The target is the histidine kinase ComD of the Streptococcus competence regulon.

Target sequence: MDQLTNPILASFLSNRIVGTRSAHIDITINISPKFGEVPLSDLDLYQLLQTSDKAVLKHLRPDTKIHSSYLQMDHSQLFVVELPVLTDSVSKDKELNDLVKTLPNVDYRVGFHEGYLIQIIEVFEPGY

Starting minibinder sequence: MTEEEVIKAAAKEVKALIEKGNPSKEEIKSVADKFFRLFRKFKSEDSSAIIAFLVDIRNAADNDNFDYAFEKLVKLYKFLEKVLKERENQ

A model of the two together, with the target as the first chain:
Amino acid sequence: MDQLTNPILASFLSNRIVGTRSAHIDITINISPKFGEVPLSDLDLYQLLQTSDKAVLKHLRPDTKIHSSYLQMDHSQLFVVELPVLTDSVSKDKELNDLVKTLPNVDYRVGFHEGYLIQIIEVFEPGY
Amino acid sequence: MTEEEVIKAAAKEVKALIEKGNPSKEEIKSVADKFFRLFRKFKSEDSSAIIAFLVDIRNAADNDNFDYAFEKLVKLYKFLEKVLKERENQ
Repeated sequence: MDQLTNPILASFLSNRIVGTRSAHIDITINISPKFGEVPLSDLDLYQLLQTSDKAVLKHLRPDTKIHSSYLQMDHSQLFVVELPVLTDSVSKDKELNDLVKTLPNVDYRVGFHEGYLIQIIEVFEPGY
Repeated sequence: MTEEEVIKAAAKEVKALIEKGNPSKEEIKSVADKFFRLFRKFKSEDSSAIIAFLVDIRNAADNDNFDYAFEKLVKLYKFLEKVLKERENQ
């Protein structure tokens, strides 16, 4: 995907594809055509994305299919991950939740639907 | 509005799109954006799942993937009705 202008995000996505192939994990990545600059420092963006992946990895099994989306909304960007889990309930990851609490323009939520964990990270534009 | 009131309103408008059979990209995106903004205010697991449906539908419509968007509208409607029934039985 050559549509990403942020080199940290592009490098992270590339490493994710290589890592998931080595672990036999099927990942589908959807990037909105208008997905723009994420209003976080490079360090905060890297830490957020890496901690987000760690939270997802706790649920991975062989042959897991992951749907991941980078989406542009009017005043925010969303990082959405959906994957099947064997539990009948989900909760926020403690490490990710603690990190997000240090980032004033980031919101973190989890959902559950028909056996799928849904992880949503929203990064708000300044002034919103 | 309460979360239940927003769910009822979303079910009504999503059903209307489905019954139309061939809603335009603009109609789909308008409904998705409206309810994204409304559901963002709640923190429940149900609202998070609904948001995921809405942004998936919006993105599909934006990419001219109308068959997928319509399929997701139908699934969203079924989920909204399920949540309403579950909450009425509490």

All structures and binding effects here were predicted by a model, and experiments might show something different.

The first variant changed the binder's alanine 49 to valine in helix 3, where alanine only grazed the target's Phe112, His113 and Ile118. Predicted binding was equivalent to that of the starting design, which remained the current lead. Valine packed against His113 and Ile118, but the added contact apparently counted for little.

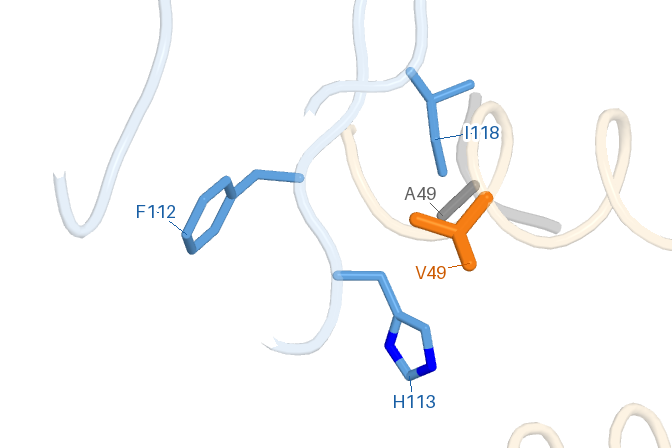
Alanine 49 to valine beside Phe112, His113 and Ile118, with the old side chain gray, the new one orange and target residues blue. The close-ups each come from a single predicted structure, whose polar contacts are dashed; only those that persist from model to model count as bonds in the text.

The next variant combined serine 48 to threonine with alanine 49 to valine. Ser48, also in helix 3, had hydrogen-bonded to the target's Arg109 and the backbone of Val110. The complex was predicted to bind more tightly, and both changes entered the current lead. Threonine kept the Arg109 bond and packed along Arg109, Val110, Gly111 and Ile120, while Val49 rested on His113. Since valine alone had been neutral, the gain probably came from threonine, which adds a methyl while keeping a hydroxyl, or from the pairing.

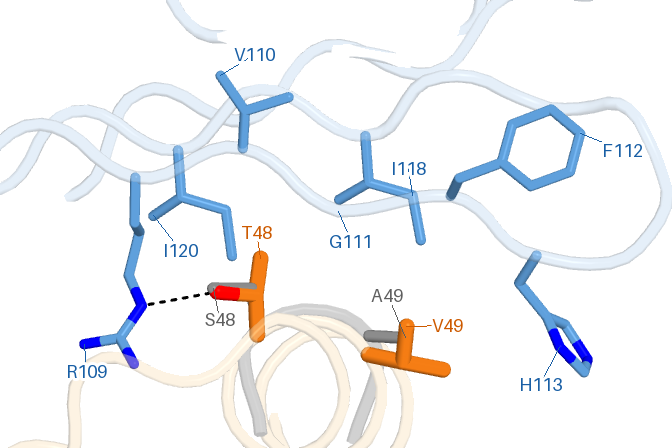
Serine 48 to threonine and alanine 49 to valine, with target residues Arg109 through His113, Ile118 and Ile120.

Threonine 48 to tryptophan then replaced the residue nestled against that target strand. Think of this as a large downgrade to predicted binding. No reliable bound arrangement emerged, suggesting that the site had no room for a double ring.

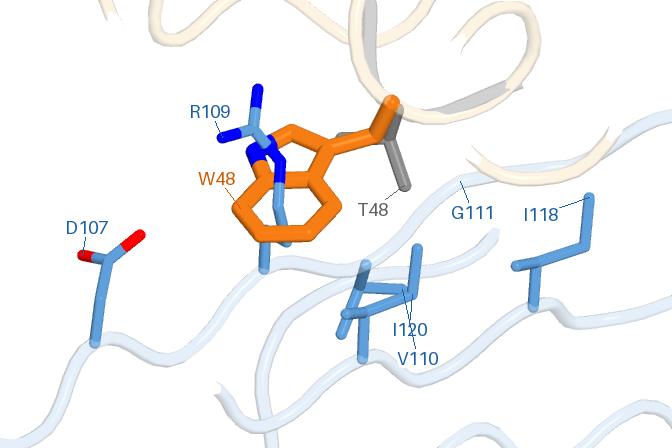
Threonine 48 to tryptophan, laid onto the earlier design's pose near Arg109, Val110, Gly111 and Ile120.

Arginine 40 to histidine came together with asparagine 59 to leucine. In the current lead, Arg40 of helix 2 hydrogen-bonded to the target's Ser76 and formed a salt bridge with Glu122, while Asn59 of helix 3 brushed Asn30 and Leu71. The bottom line was poorer predicted binding. His40 hydrogen-bonded to Glu122 and packed against Phe124, Leu59 lay on Asn30, Ser32, Ser69 and Leu71, and the binder's Thr48 lost its Arg109 bond. Giving up the salt bridge may have hurt, but the two changes could not be separated.

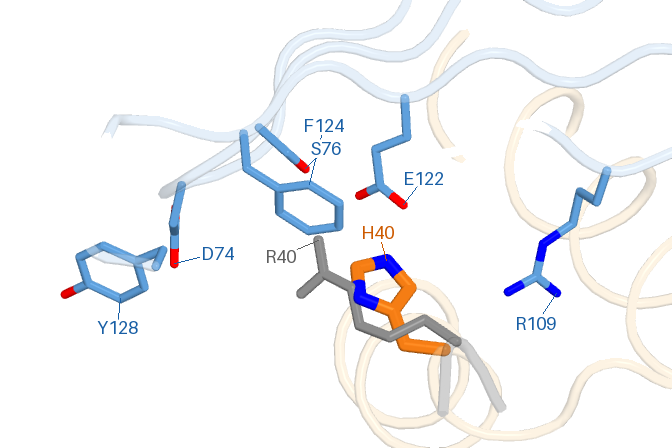
Arginine 40 to histidine, with target residues including Ser76, Arg109, Glu122 and Phe124.

Glutamate 45 to arginine reversed the charge of a helix 3 residue that lay against the target's Gly111 and Phe112. The model made this a likely major setback. Arginine retained Gly111 and reached the backbone of Asp88, but left Phe112. That lost packing, or an extra positive charge near the target's Arg109, may have been responsible.

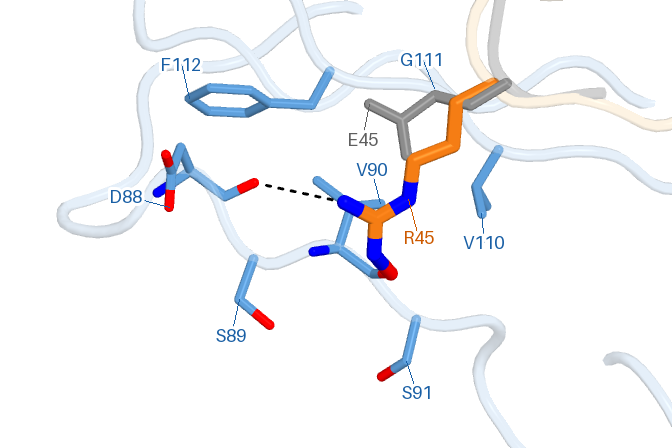
Glutamate 45 to arginine, with target residues including Asp88, Gly111 and Phe112.

Another variant paired threonine 48 to glutamate with valine 55 to phenylalanine. Thr48 held Arg109 and its neighbors, and Val55, two helical turns along, sat on the target's Leu71 and Met73. The predicted interaction suffered badly, and the model could not place the binder with confidence. A charge in a close-packed site or an oversized ring could each have spoiled the fit.

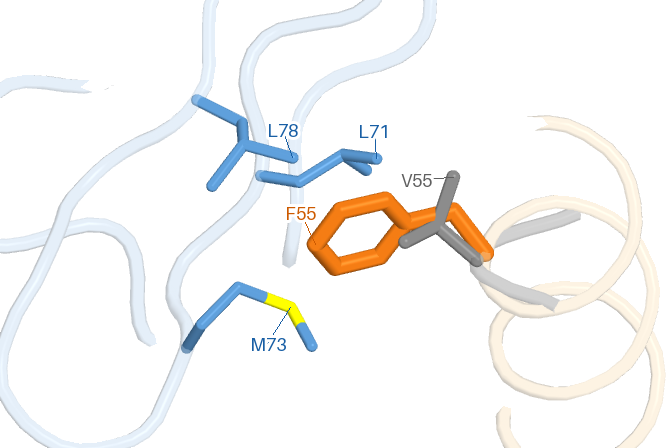
Valine 55 to phenylalanine, laid onto the earlier design's pose beside Leu71, Met73 and Leu78.

Arginine 40 to proline removed the side chain that reached the target's Ser76 and Glu122. Against the current lead, the prediction was far worse. Pro40 made only a backbone hydrogen bond to Arg109, and the binder's Val55 slipped off Met73. Proline cannot form a salt bridge, and it may also have strained helix 2.

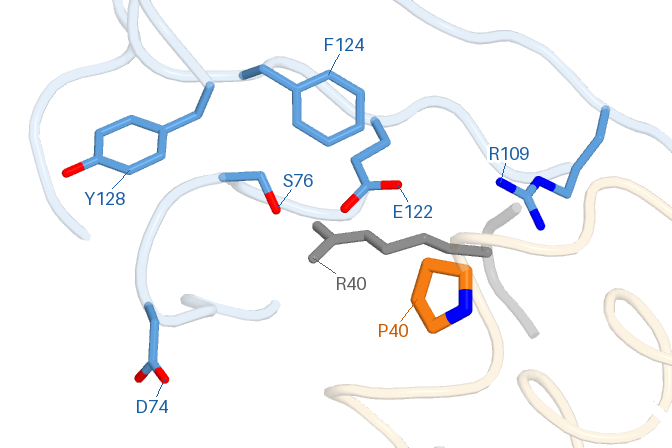
Arginine 40 to proline, with target residues including Ser76, Arg109 and Glu122.

Serine 44 to alanine accompanied asparagine 59 to aspartate. Ser44, in a binder loop, was only just in reach of the target's Arg109, as Asn59 was of Asn30 and Leu71. The modelled complex bound about as tightly as the current lead, and neither change was kept. Ala44 stayed peripheral, while Asp59 hydrogen-bonded to Asn30 and Ser32 and packed on Leu71. The binder's Ser47 lost its bond to Arg109, so gains and losses may have cancelled.

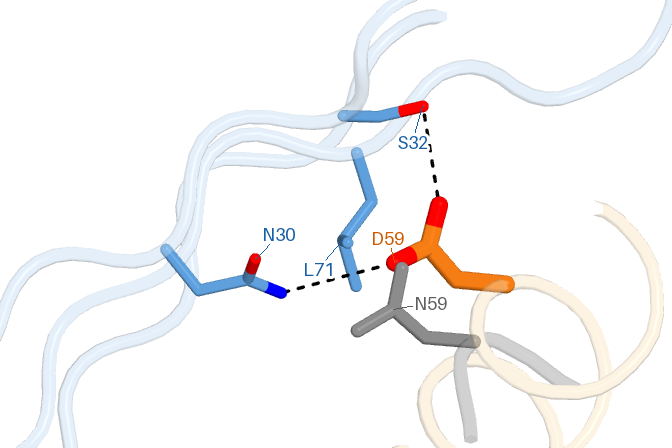
Asparagine 59 to aspartate beside the target's Asn30, Ser32 and Leu71.

Phenylalanine 53 to leucine altered a helix 3 residue that leaned on the target's His113. This amounted to a downgrade in predicted binding. Leucine found no lasting contact with the target, suggesting that a greasy side chain was insufficient without the ring's reach and flat face.

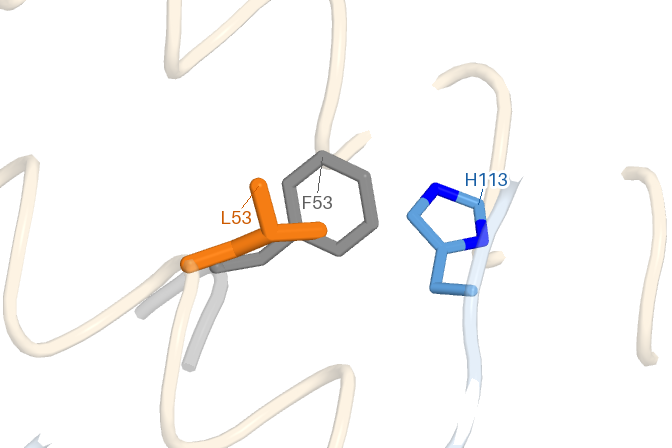
Phenylalanine 53 to leucine near the target's His113.

Serine 47 to tryptophan replaced a helix 3 residue that hydrogen-bonded to the target's Arg109. The upshot was much poorer predicted binding. Tryptophan scarcely met Arg109, and neighboring Thr48 lost its own bond to it. The bulk probably disturbed how the helix sat against this arginine.

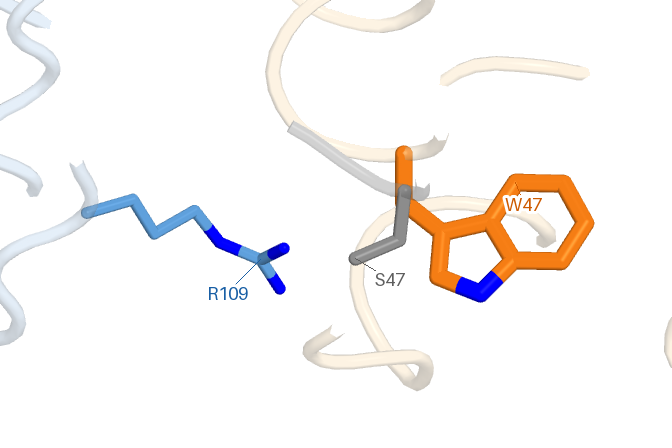
Serine 47 to tryptophan beside the target's Arg109.

Serine 47 to leucine exchanged the same Arg109-binding hydroxyl for a branched hydrocarbon. By the model's estimate, this was a severe setback. Leucine made only glancing contact, Thr48 again lost its Arg109 bond, and the binder's Arg40 released Ser76. Losing the serine's bond had been tolerated in the Ala44 and Asp59 variant, so the damage from both larger residues probably involved the wider disruption.

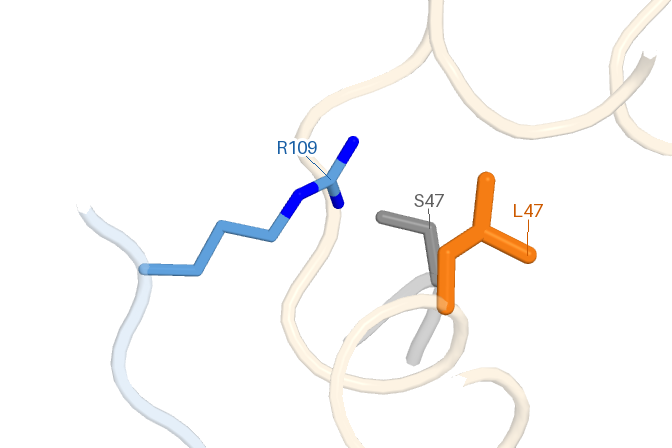
Serine 47 to leucine beside the target's Arg109.

Arginine 40 to leucine returned to the partner of the target's Ser76 and Glu122. The modelled interaction was greatly weakened. Leucine packed against Met73 and Leu78 and made a backbone bond to Arg109, but the binder's Ser47 and Thr48 lost their Arg109 bonds and Glu45 left Phe112. The new hydrophobic contact seemingly could not repay those losses and the missing salt bridge.

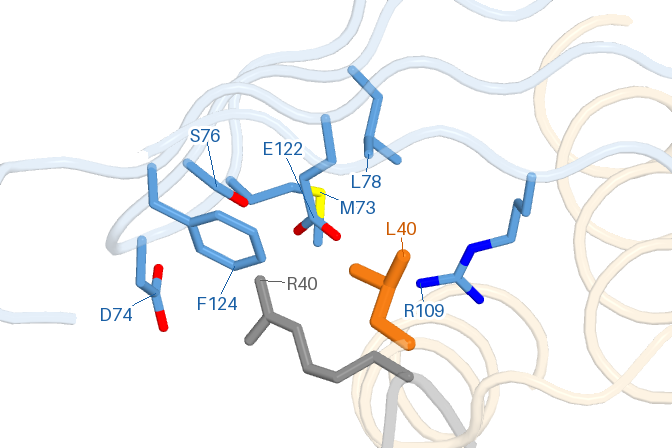
Arginine 40 to leucine, with target residues including Met73, Leu78, Arg109 and Glu122.

Arginine 40 to serine put a short polar group in place of that long link to Ser76 and Glu122. Compared with the current lead, it was predicted to be worse, though less severely than proline or leucine. Serine merely skimmed Arg109. Taken together, the replacements suggested that arginine's length and charge suited this position, with polar substitutes costing less than nonpolar ones.

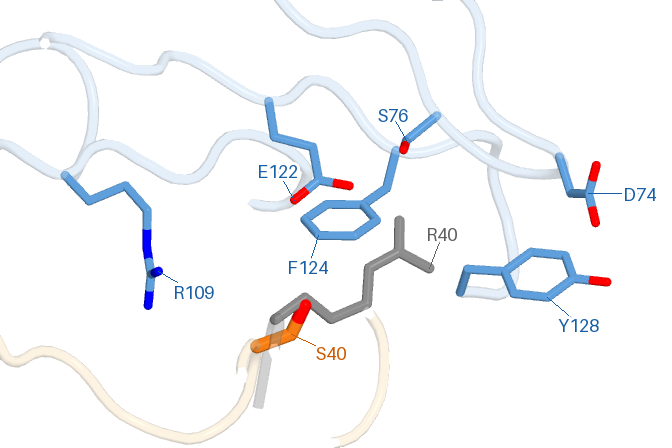
Arginine 40 to serine, with target residues including Ser76, Arg109 and Glu122.

Phenylalanine 36 to aspartate changed a helix 2 residue that covered the target's Met73 and Leu78. The complex was expected to bind less tightly than the current lead. Aspartate hardly reached Met73, and the binder's Arg40, Glu45 and Ala52 lost contact with Ser76, Phe112 and Ile118, respectively. A short acid was probably a poor match for a hydrophobic patch bordered by the target's Glu122.

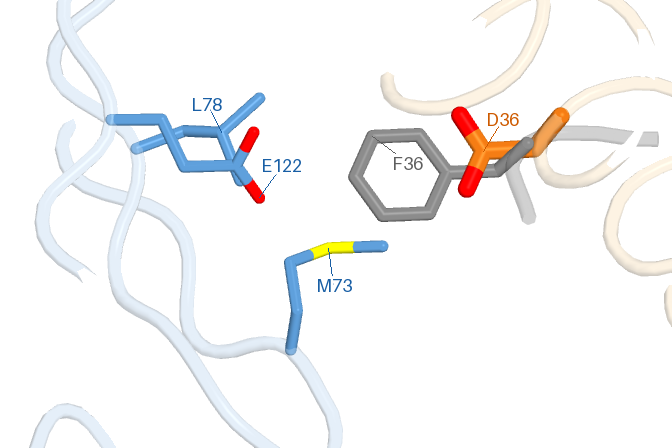
Phenylalanine 36 to aspartate near the target's Met73, Leu78 and Glu122.

Phenylalanine 53 to lysine swapped the ring resting on the target's His113 for a flexible, charged chain. It can be read as a step down in predicted binding. Lysine kept only a faint contact with His113, and the binder's Lys43 lost a salt bridge with Asp107. As with leucine, the missing aromatic packing was the likeliest cause.

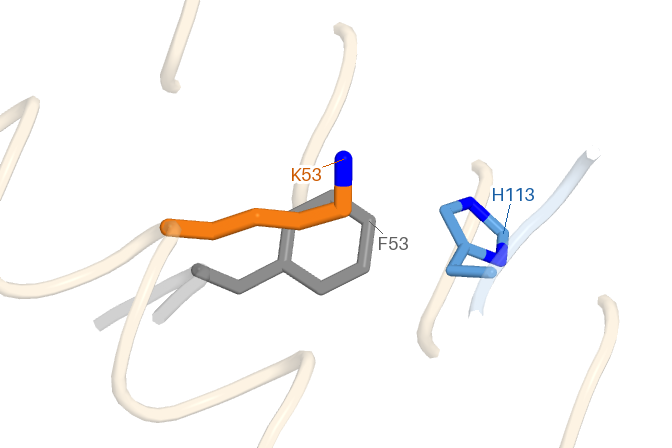
Phenylalanine 53 to lysine near the target's His113.

Phenylalanine 42 to leucine changed a loop residue that engaged the target only through a backbone hydrogen bond to Arg109. The bottom line was improved predicted binding, and this variant became the current lead. Leucine made the same backbone bond, so the contacts did not explain the gain.

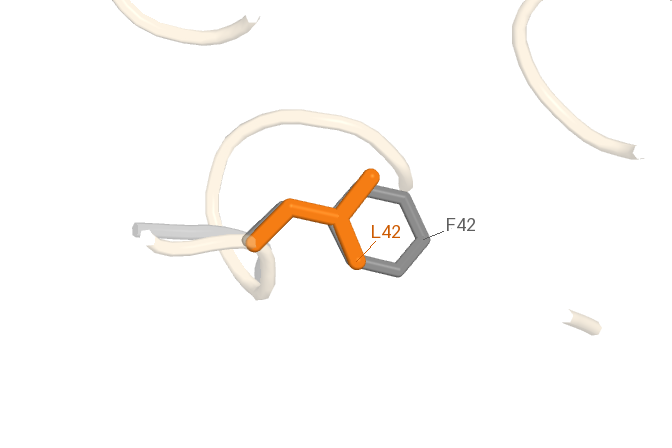
Phenylalanine 42 to leucine, with no target residue close enough to be drawn.

Phenylalanine 36 to histidine put a smaller, polar ring where phenylalanine had covered the target's Met73 and Leu78. The model marked it as a likely improvement, and it was kept. Histidine still packed on Met73 and added a hydrogen bond to Glu122. The binder's Arg40 gave up Ser76 and its Glu122 salt bridge, Arg58 replaced Arg37 as the partner of Asp74, and Asn59 bonded to the backbone of Gln72. Unlike aspartate, histidine could apparently serve both the hydrophobic patch and its acidic neighbor, though the surrounding rearrangement may also have helped.

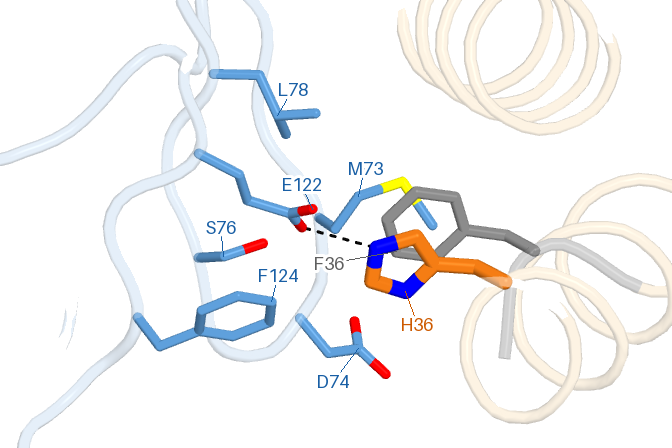
Phenylalanine 36 to histidine, with target residues including Met73, Asp74, Leu78 and Glu122.

That variant was the best overall, carrying His36, Leu42, Thr48 and Val49. It was predicted to bind far better than the starting design, with a confidently modelled interface.

Final sequence: MTEEEVIKAAAKEVKALIEKGNPSKEEIKSVADKFHRLFRKLKSEDSTVIIAFLVDIRNAADNDNFDYAFEKLVKLYKFLEKVLKERENQ

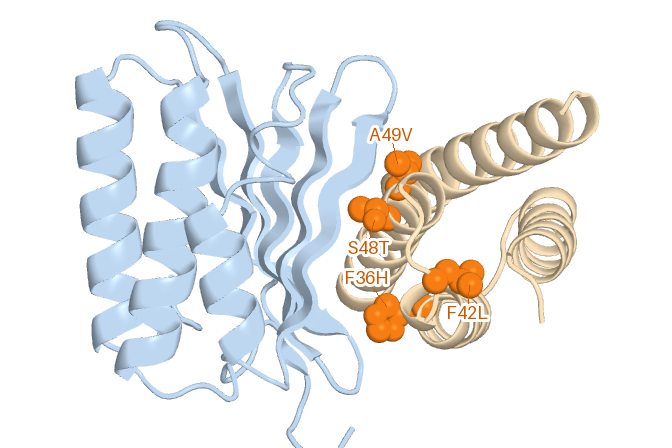
The whole final complex, with the target pale blue, the binder pale orange and side chains that differ from the start as orange spheres.

The predictions favored a binder that lays helix 3 closely across the target's strands. Arg109 was central, met by small hydroxyl-bearing residues at binder positions 47 and 48 and by the backbone at 40 and 42. Threonine suited position 48, and leucine was preferred to phenylalanine at 42. Glutamate at 45 covered the target's Gly111 and Phe112, and an aromatic ring at 53 met His113. Compact hydrophobic residues, Val49, Ile51 and Val55, lay over the target's Ile118, Ile120, Leu71, Met73 and Leu78, though only valine was shown to be dispensable, and only at 49 in the starting design.

On helix 2, the predictions favored a ring at 36 to cover Met73, ideally one that could also hydrogen-bond to Glu122. Arginine was preferred at 40, although that was tested only before His36 took over Glu122 and left it packing on Phe124 and Tyr128. The model disfavored bulk at 47 or 48, arginine at 45, aspartate at 36, proline or leucine at 40, and loss of the ring at 53.